# Shaping a minibinder against a Sphingomonas UrcA family protein

The starting design is an 87-residue minibinder that lays its second strand alongside a strand of its target, a UrcA family protein from Sphingomonas. Its first helix rests against the target's helices, while its second helix and the following loop meet a more charged surface.

Target sequence: MILLALAIQAVTPAPAPESDIVVIGRKLDAWRSKLTSEKGRVTCVTKVSTGDAEIDAIGCTVMTECFPKSRSAFEATTAKGLSRGERKRLMTVAEQAMLACVMPRRDELVGDLVARRRAVEGRGA

Starting binder: MAFKLKRLGDGEIYEFSFDELFELALDLLEPEIEAVAEELLEEFPDSSREDARAYVREYYRHGTRLYAEREALEGYRARQRRVRRRR

Structure prediction before any mutation:
């Protein structure tokens, strides 16, 4: 009974072939980067690669485009005299501001990559 | 947290993780995830709400929002056709 309710998740240890969009998204979960913000400049370096240079590049493109739009929110988290609770609240605000840029931009770049890869595969057919 | 401050002063250095950021995103996406899961439950009334929601959530968690609804619906339908043939 429980196994029937979870049968699709538990009985199928590998789900049906996932879309390449989901595969790329899971690779980005493992990606780690280092961002340096200094004097209005943002640099991004891949710290833990996905093993796919194009996917790694999506990560850094998103970061270098989106972080500057939220710079003041991140700067607020470093102010002197903040209580621990206020710093946590300000970091949450900064991460939410990042999410507003990161979500649509990542979606666009991943979609573009998938379209390019499918076009190459279609020409080979 | 998605950002971990590693150096303060003389430029800031952050370590960044997408998986931490997208955990935050799931809270924002929950109404849309629930709406798509409800569509699946209307189409497949024998399915559990928890199973349908978990399936849809995987696409929103790892896919793109632009395609997640369509791909979750298509994938779930294909899965259910295999399940129903076992009966």
């Amino acid at each position: 009974m429980i196994l029937l309710a979870l049968a699709i998740q538990a009985v199928t240890p590998a789900p049906a072939p996932e879309s390449d969009i989901v595969v790329i998204g899971r690779k980005l979960d493992a990606w780690r980067s280092k961002l340096t913000s200094e004097k209005g400049r943002v640099t991004c370096v891949t710290k833990v690669s996905t093993g796919d240079a194009e996917i790694d590049a999506i990560g850094c493109t998103v970061m270098t485009e989106c972080f500057p739009k939220s710079r003041s929110a991140f700067e607020a988290t470093t102010a002197k005299g903040l209580s621990r609770g206020e710093r946590k609240r300000l970091m949450t605000v900064a991460e939410q501001a990042m999410l507003a840029c990161v979500m649509p931009r990542r979606d666009e770049l991943v979609g573009d990559l998938v379209a390019r890869r499918r076009a190459v595969e279609g020409r080979g057919a | 947290m998605a950002f971990k401050l590693k150096r303060l002063g003389d430029g800031e250095i952050y370590e960044f993780s997408f998986d931490e950021l997208f955990e935050l995103a799931l809270d924002l996406l929950e109404p849309e995830i629930e709406a798509v899961a409800e569509e699946l439950l209307e189409e497949f009334p024998d399915s559990s709400r928890e199973d349908a929601r978990a399936y849809v959530r995987e696409y929103y968690r790892h896919g793109t929002r632009l395609y997640a609804e369509r791909e979750a619906l298509e994938g779930y339908r294909a899965r259910q056709r295999r399940v129903r043939r076992r009966r």

Target residues are always labelled as such; all others belong to the binder. Glu12, Tyr14 and Phe16 pair through their backbones with target Ser37, Leu35 and Ser33, and Phe3, Phe18 and Leu21 meet largely nonpolar patches.

All structures and binding effects here are computed rather than measured, so they may be mistaken. Each step edits the parent, meaning the best design so far.

## Helix faces and the hairpin turn

Q: If Y59I goes into the binder, is the complex more or less stable?

A: About equally stable, by prediction. Tyr59, in the second helix, rests against target Val22, which isoleucine only grazes. The ring seems to add little here, and the parent stays.

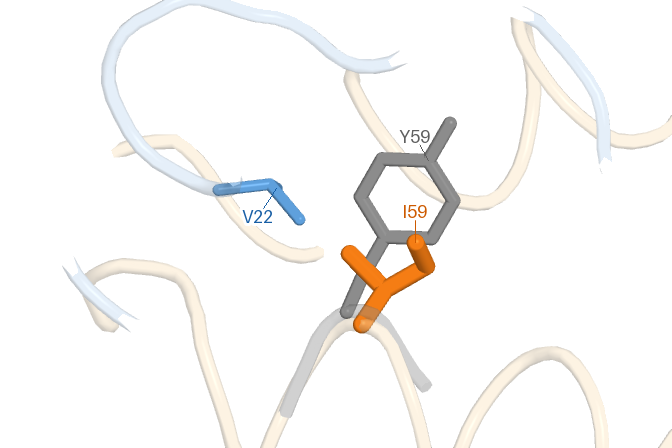
Y59I beside target Val22, with the old side chain gray, the new one orange and target residues blue. Each close-up shows one of several predicted models, with close polar atoms joined by dashes; the discussion ignores those that don't recur across predictions.

Q: Suppose we are considering ordering the A2S, F22Q, A25L, R79K variant. Does it bind better or worse than the parent?

A: Far worse, the prediction says. No reliable bound arrangement emerges. In the parent, Phe22 and Ala25 both touch target Leu99, so a polar glutamine or bulkier leucine may fit poorly, but no single edit can be blamed.

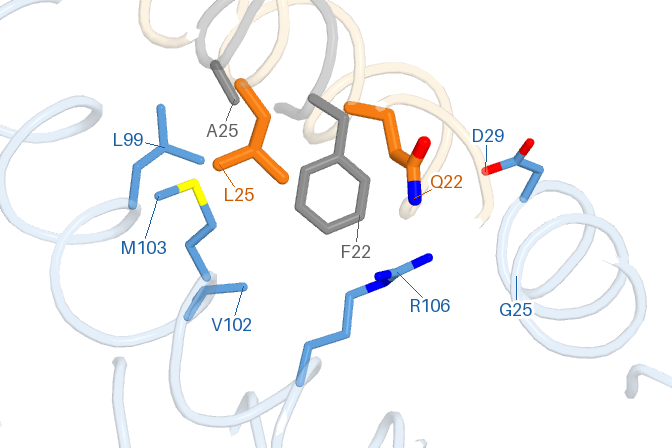
F22Q and A25L near target Leu99, Met103 and Arg106.

Q: G11K, D27P, V36L and Q80M together: good idea or bad idea for binding?

A: Good idea; predicted affinity rises. Gly11, in the turn between the strands, hardly reaches the target, whereas lysine lies against target Thr36 and Glu38, bringing positive charge beside an acid. The other edited positions make no steady contact, so Lys11 is a plausible but unproven cause. All four edits carry forward.

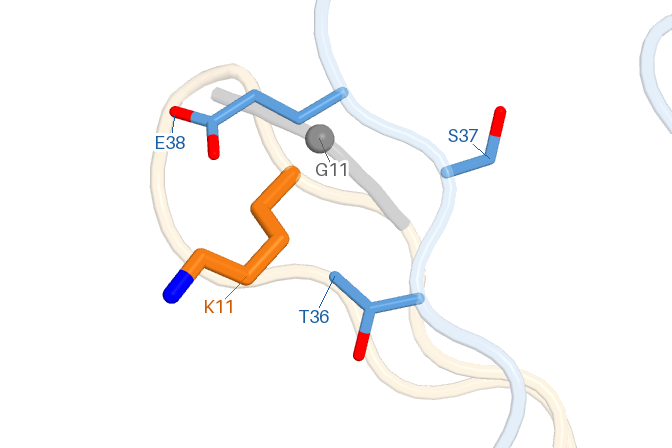
G11K beside target Thr36, Ser37 and Glu38.

## The strands and the adjoining helix

Q: Should L5I count as a gain-of-binding edit?

A: No, it is predicted to lose binding. Leu5, in the first strand, touches target Thr78; isoleucine meets target Met91 instead, and Phe3 loses its own contact there. Branching nearer the backbone may disturb how these neighbours fit together.

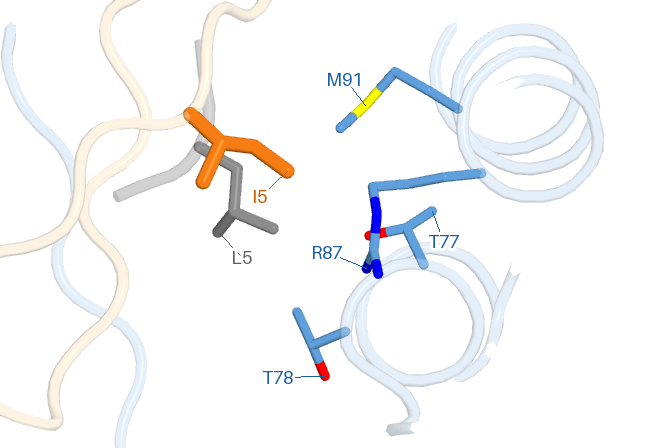
L5I among target Thr77, Thr78, Arg87 and Met91.

Q: If we swap in R7K, does the binder hold on any differently?

A: Yes, its modelled hold weakens. Arg7, also in the first strand, hydrogen-bonds to the backbone of target Thr78, a residue that lysine merely brushes. Both are positive, so arginine's reach and hydrogen-bonding head probably make the difference.

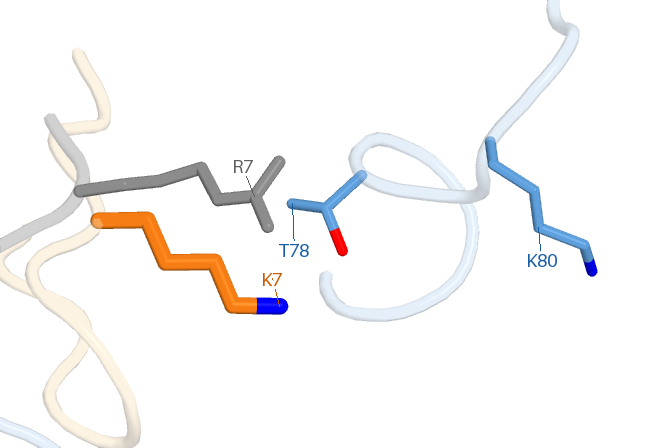
R7K near target Thr78 and Lys80.

Q: How does L21I change affinity for the target?

A: It is predicted to lower it sharply. Both side chains touch target Leu99 and Val102 from the first helix, so the local contacts do not explain the drop. Met1 and Ala2 lose contact with target Glu95, hinting that the altered shape has effects farther away.

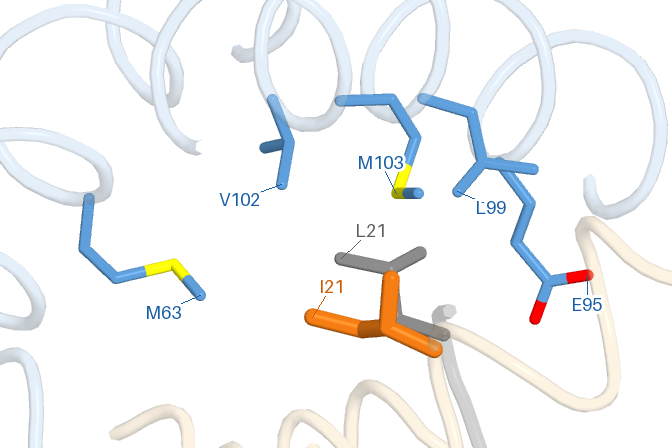
L21I facing target Glu95, Leu99 and Val102.

Q: With E15P in the binder, is the complex more or less stable?

A: Far less stable in the prediction. Glu15 forms a salt bridge with target Lys47, while the proline variant cannot be placed with confidence. Proline removes the charge and constrains the backbone, which probably distorts the paired strand.

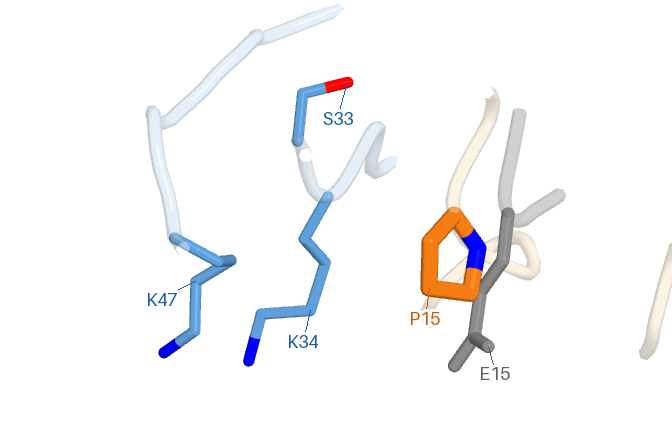
E15P beside target Ser33, Lys34 and Lys47.

Q: Would ordering F3W, F16I, Y55M and Y67S together get us a better or worse binder?

A: A much worse one is expected. The variant finds no convincing position on the target. In the parent, Phe3 and Phe16 share target Phe74, and Tyr67 touches target Ile21. Resizing all these rings may spoil the fit, though their effects cannot be separated.

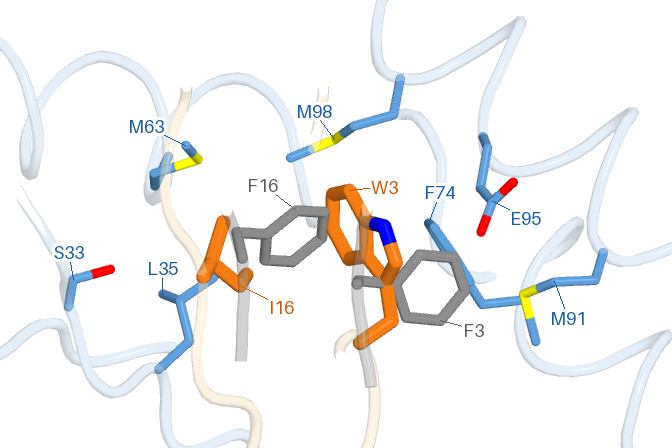
F16I and F3W among target Leu35, Met63, Phe74 and Met91.

Q: What about F22L: good idea or bad idea?

A: Good idea; computed affinity rises. Phe22, in the first helix, touches target Leu28, Val102, Met103 and Arg106, and leucine keeps only the last. Meanwhile Phe3 gains target Leu35 and Phe67, so the smaller side chain may let the binder settle better elsewhere, even though Arg7 loses its hydrogen bond. F22L joins the parent.

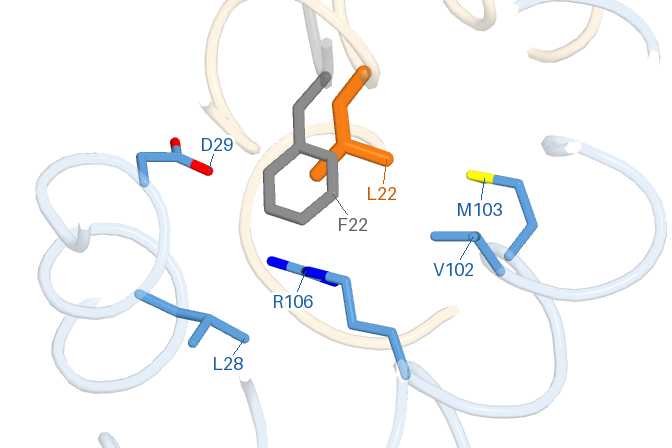
F22L near target Leu28, Val102, Met103 and Arg106.

## The nonpolar centre and its borders

Q: Is the combination E12L, F16A, D19S and Y59Q a gain-of-binding variant?

A: No, predicted binding falls. Leu12 reaches target Phe67, Arg71 and Glu75, but Ala16 gives up target Trp31, Gln59 only skims target Val22, and the binder shifts. Lost aromatic packing may outweigh the new contacts, although D19S could also contribute.

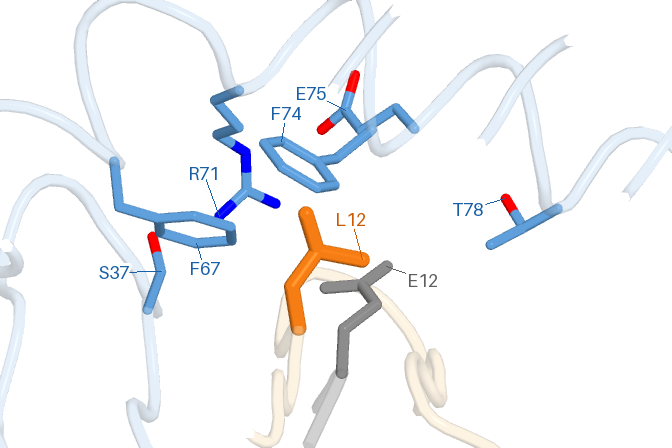
E12L near target Ser37, Phe67, Arg71 and Glu75.

Q: Does swapping in E15N, L24V, L66M and R70H alter the binder's hold?

A: Yes, the predicted hold is far weaker. Asn15 replaces the salt bridge to target Lys47 with a hydrogen bond. Val24 and Met66 scarcely reach target Glu95 and Asp107, which the respective leucines touch. These losses may add up, despite the removal of Arg70's positive charge from beside target Arg118.

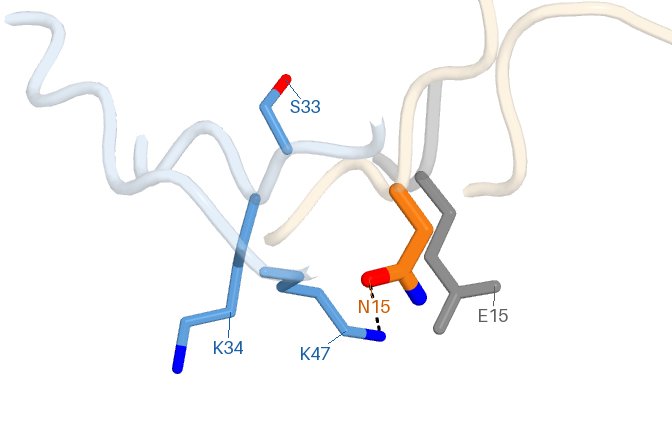
E15N beside target Ser33, Lys34 and Lys47.

Q: What does F18M do to affinity?

A: It lowers computed affinity greatly. Phe18, at the start of the first helix, fills a pocket lined by target Leu28, Trp31, Gly59, Val62, Met63, Val102 and Arg106. Methionine touches only target Leu28, Asp29 and Trp31. A slim, flexible chain apparently cannot stand in for the broad ring.

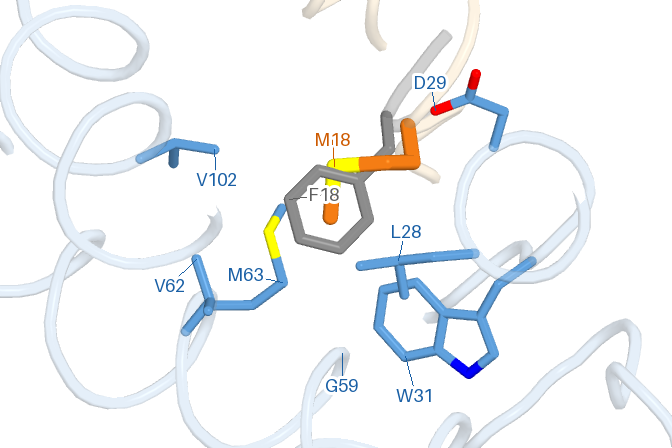
F18M among target Leu28, Trp31, Val62, Met63 and Val102.

Q: If F3L, L8N, L22F and L24A go in, is the complex more or less stable?

A: Much less stable, as modelled. Leu3 keeps target Phe74 and Glu95 but loses the ring's contacts with target Leu35, Phe67, Met91 and Met98. Asn8 lets go of target Thr78, and L22F undoes an earlier gain. Thinner nonpolar packing is a likely cause, but each edit's share is unknown.

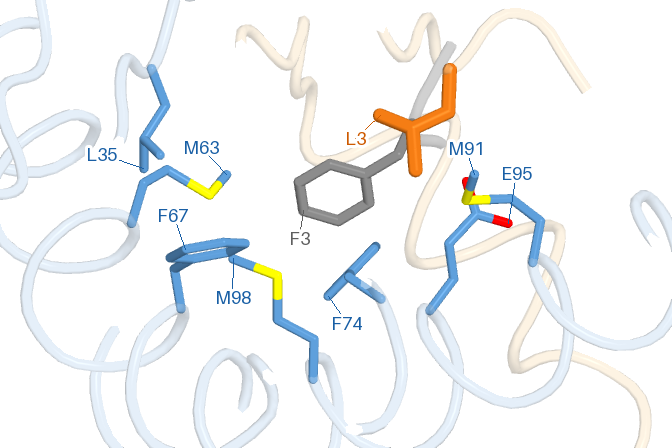
F3L among target Leu35, Phe67, Phe74 and Met98.

## The charged rim and the paired strand

Q: Before we order D10G, S17E, L66R and E71K as one variant, does it bind better or worse than the parent?

A: Far worse; expected binding drops steeply. Glu71, in the third helix, forms a salt bridge with target Arg118, and lysine puts a like charge there instead. Arg66 makes little contact with target Asp107, and Glu12 loses its backbone bond to target Ser37. The charge reversal is a reasonable suspect, though it is not tested alone.

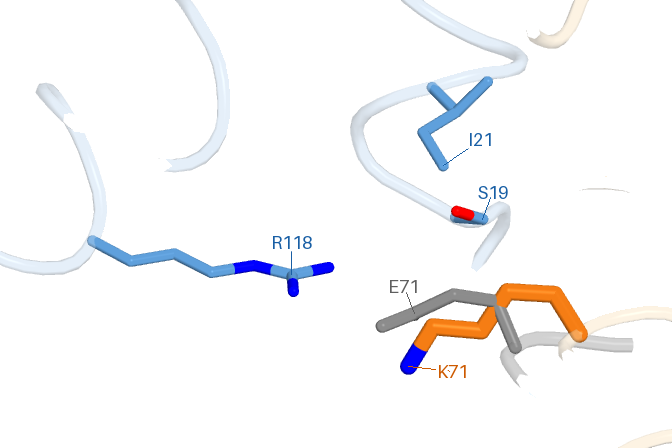
E71K near target Ser19, Ile21 and Arg118.

Q: Are K11Q, Y14N, F16Y and D19N a good or bad idea for binding?

A: A bad idea, with a large predicted drop. Gln11 lacks lysine's salt bridge to target Glu38. Asn14 loses both the backbone pairing with target Leu35 and the ring's contacts with target Phe67, Phe74 and Met91. Tyr16 stays paired, so the damage may lie mainly with the other edits.

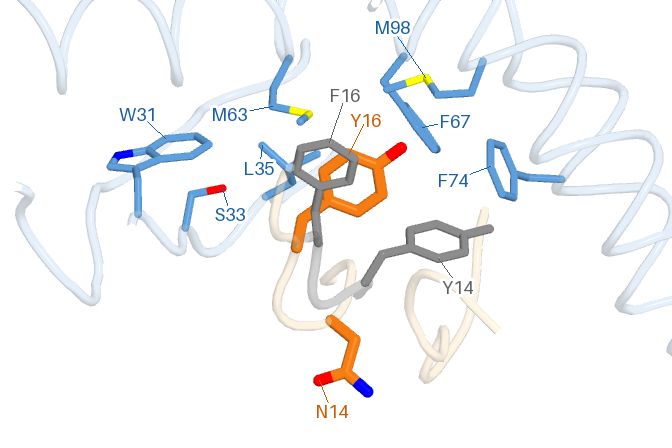
Y14N and F16Y near target Leu35, Met63, Phe67 and Phe74.

Q: Does D19S alone qualify as a gain-of-binding edit?

A: No, it loses a great deal of predicted binding. Asp19, in the first helix, sits against target Asp29, and serine keeps that contact while removing the apparent repulsion. The local contacts do not explain the loss, although elsewhere Phe3 slips off target Leu35 and Phe18 off target Gly59.

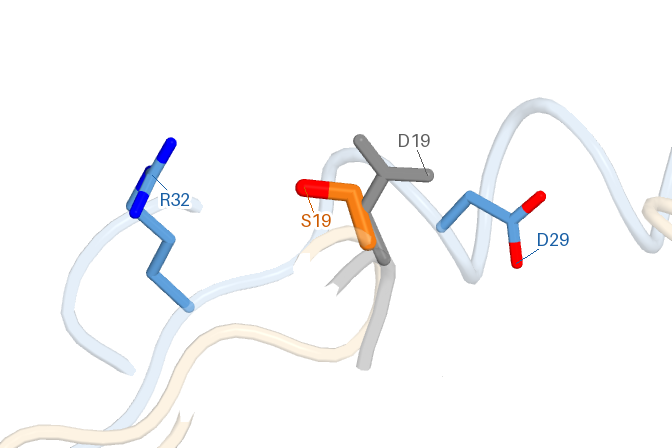
D19S beside target Asp29 and Arg32.

Q: With R65F swapped in, does the binder grip the target differently?

A: Yes, its grip is predicted to loosen. Arg65, in the loop after the second helix, forms a salt bridge with target Asp107. Phenylalanine keeps the backbone hydrogen bond there and reaches target Met103, but that packing seems not to repay the lost charge pair.

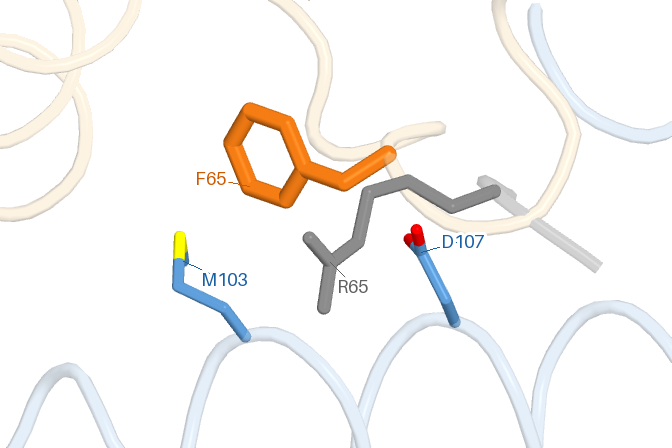
R65F near target Met103 and Asp107.

## What this target wants

The best design carries G11K, F22L, D27P, V36L and Q80M. It is predicted to bind far better than the start, with a confidently modelled interface.

Final binder: MAFKLKRLGDKEIYEFSFDELLELALPLLEPEIEALAEELLEEFPDSSREDARAYVREYYRHGTRLYAEREALEGYRARMRRVRRRR

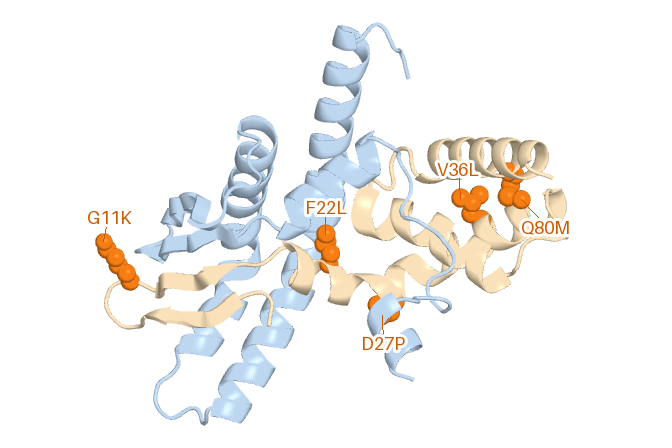
The final complex, with the target pale blue, the binder pale orange and side chains that differ from the start as orange spheres.

The predictions favor a paired strand through positions 12 to 16, backed by aromatic side chains. The evidence is clearest for Phe18 in its pocket; support for Phe3, Tyr14 and Phe16 comes from combined edits. Shape matters as well as hydrophobicity: leucine is preferred to isoleucine at positions 5 and 21, and to phenylalanine at 22.

Around that centre, they favor complementary charges: Arg65 with target Asp107 and, less cleanly isolated, Lys11 with target Glu38, Glu15 with target Lys47 and Glu71 with target Arg118. Arg7 and Asp19 are also worth keeping. The predictions argue against putting proline in the paired strand, shrinking the central rings, trading away salt bridges, or assuming that every nearby like charge needs removing.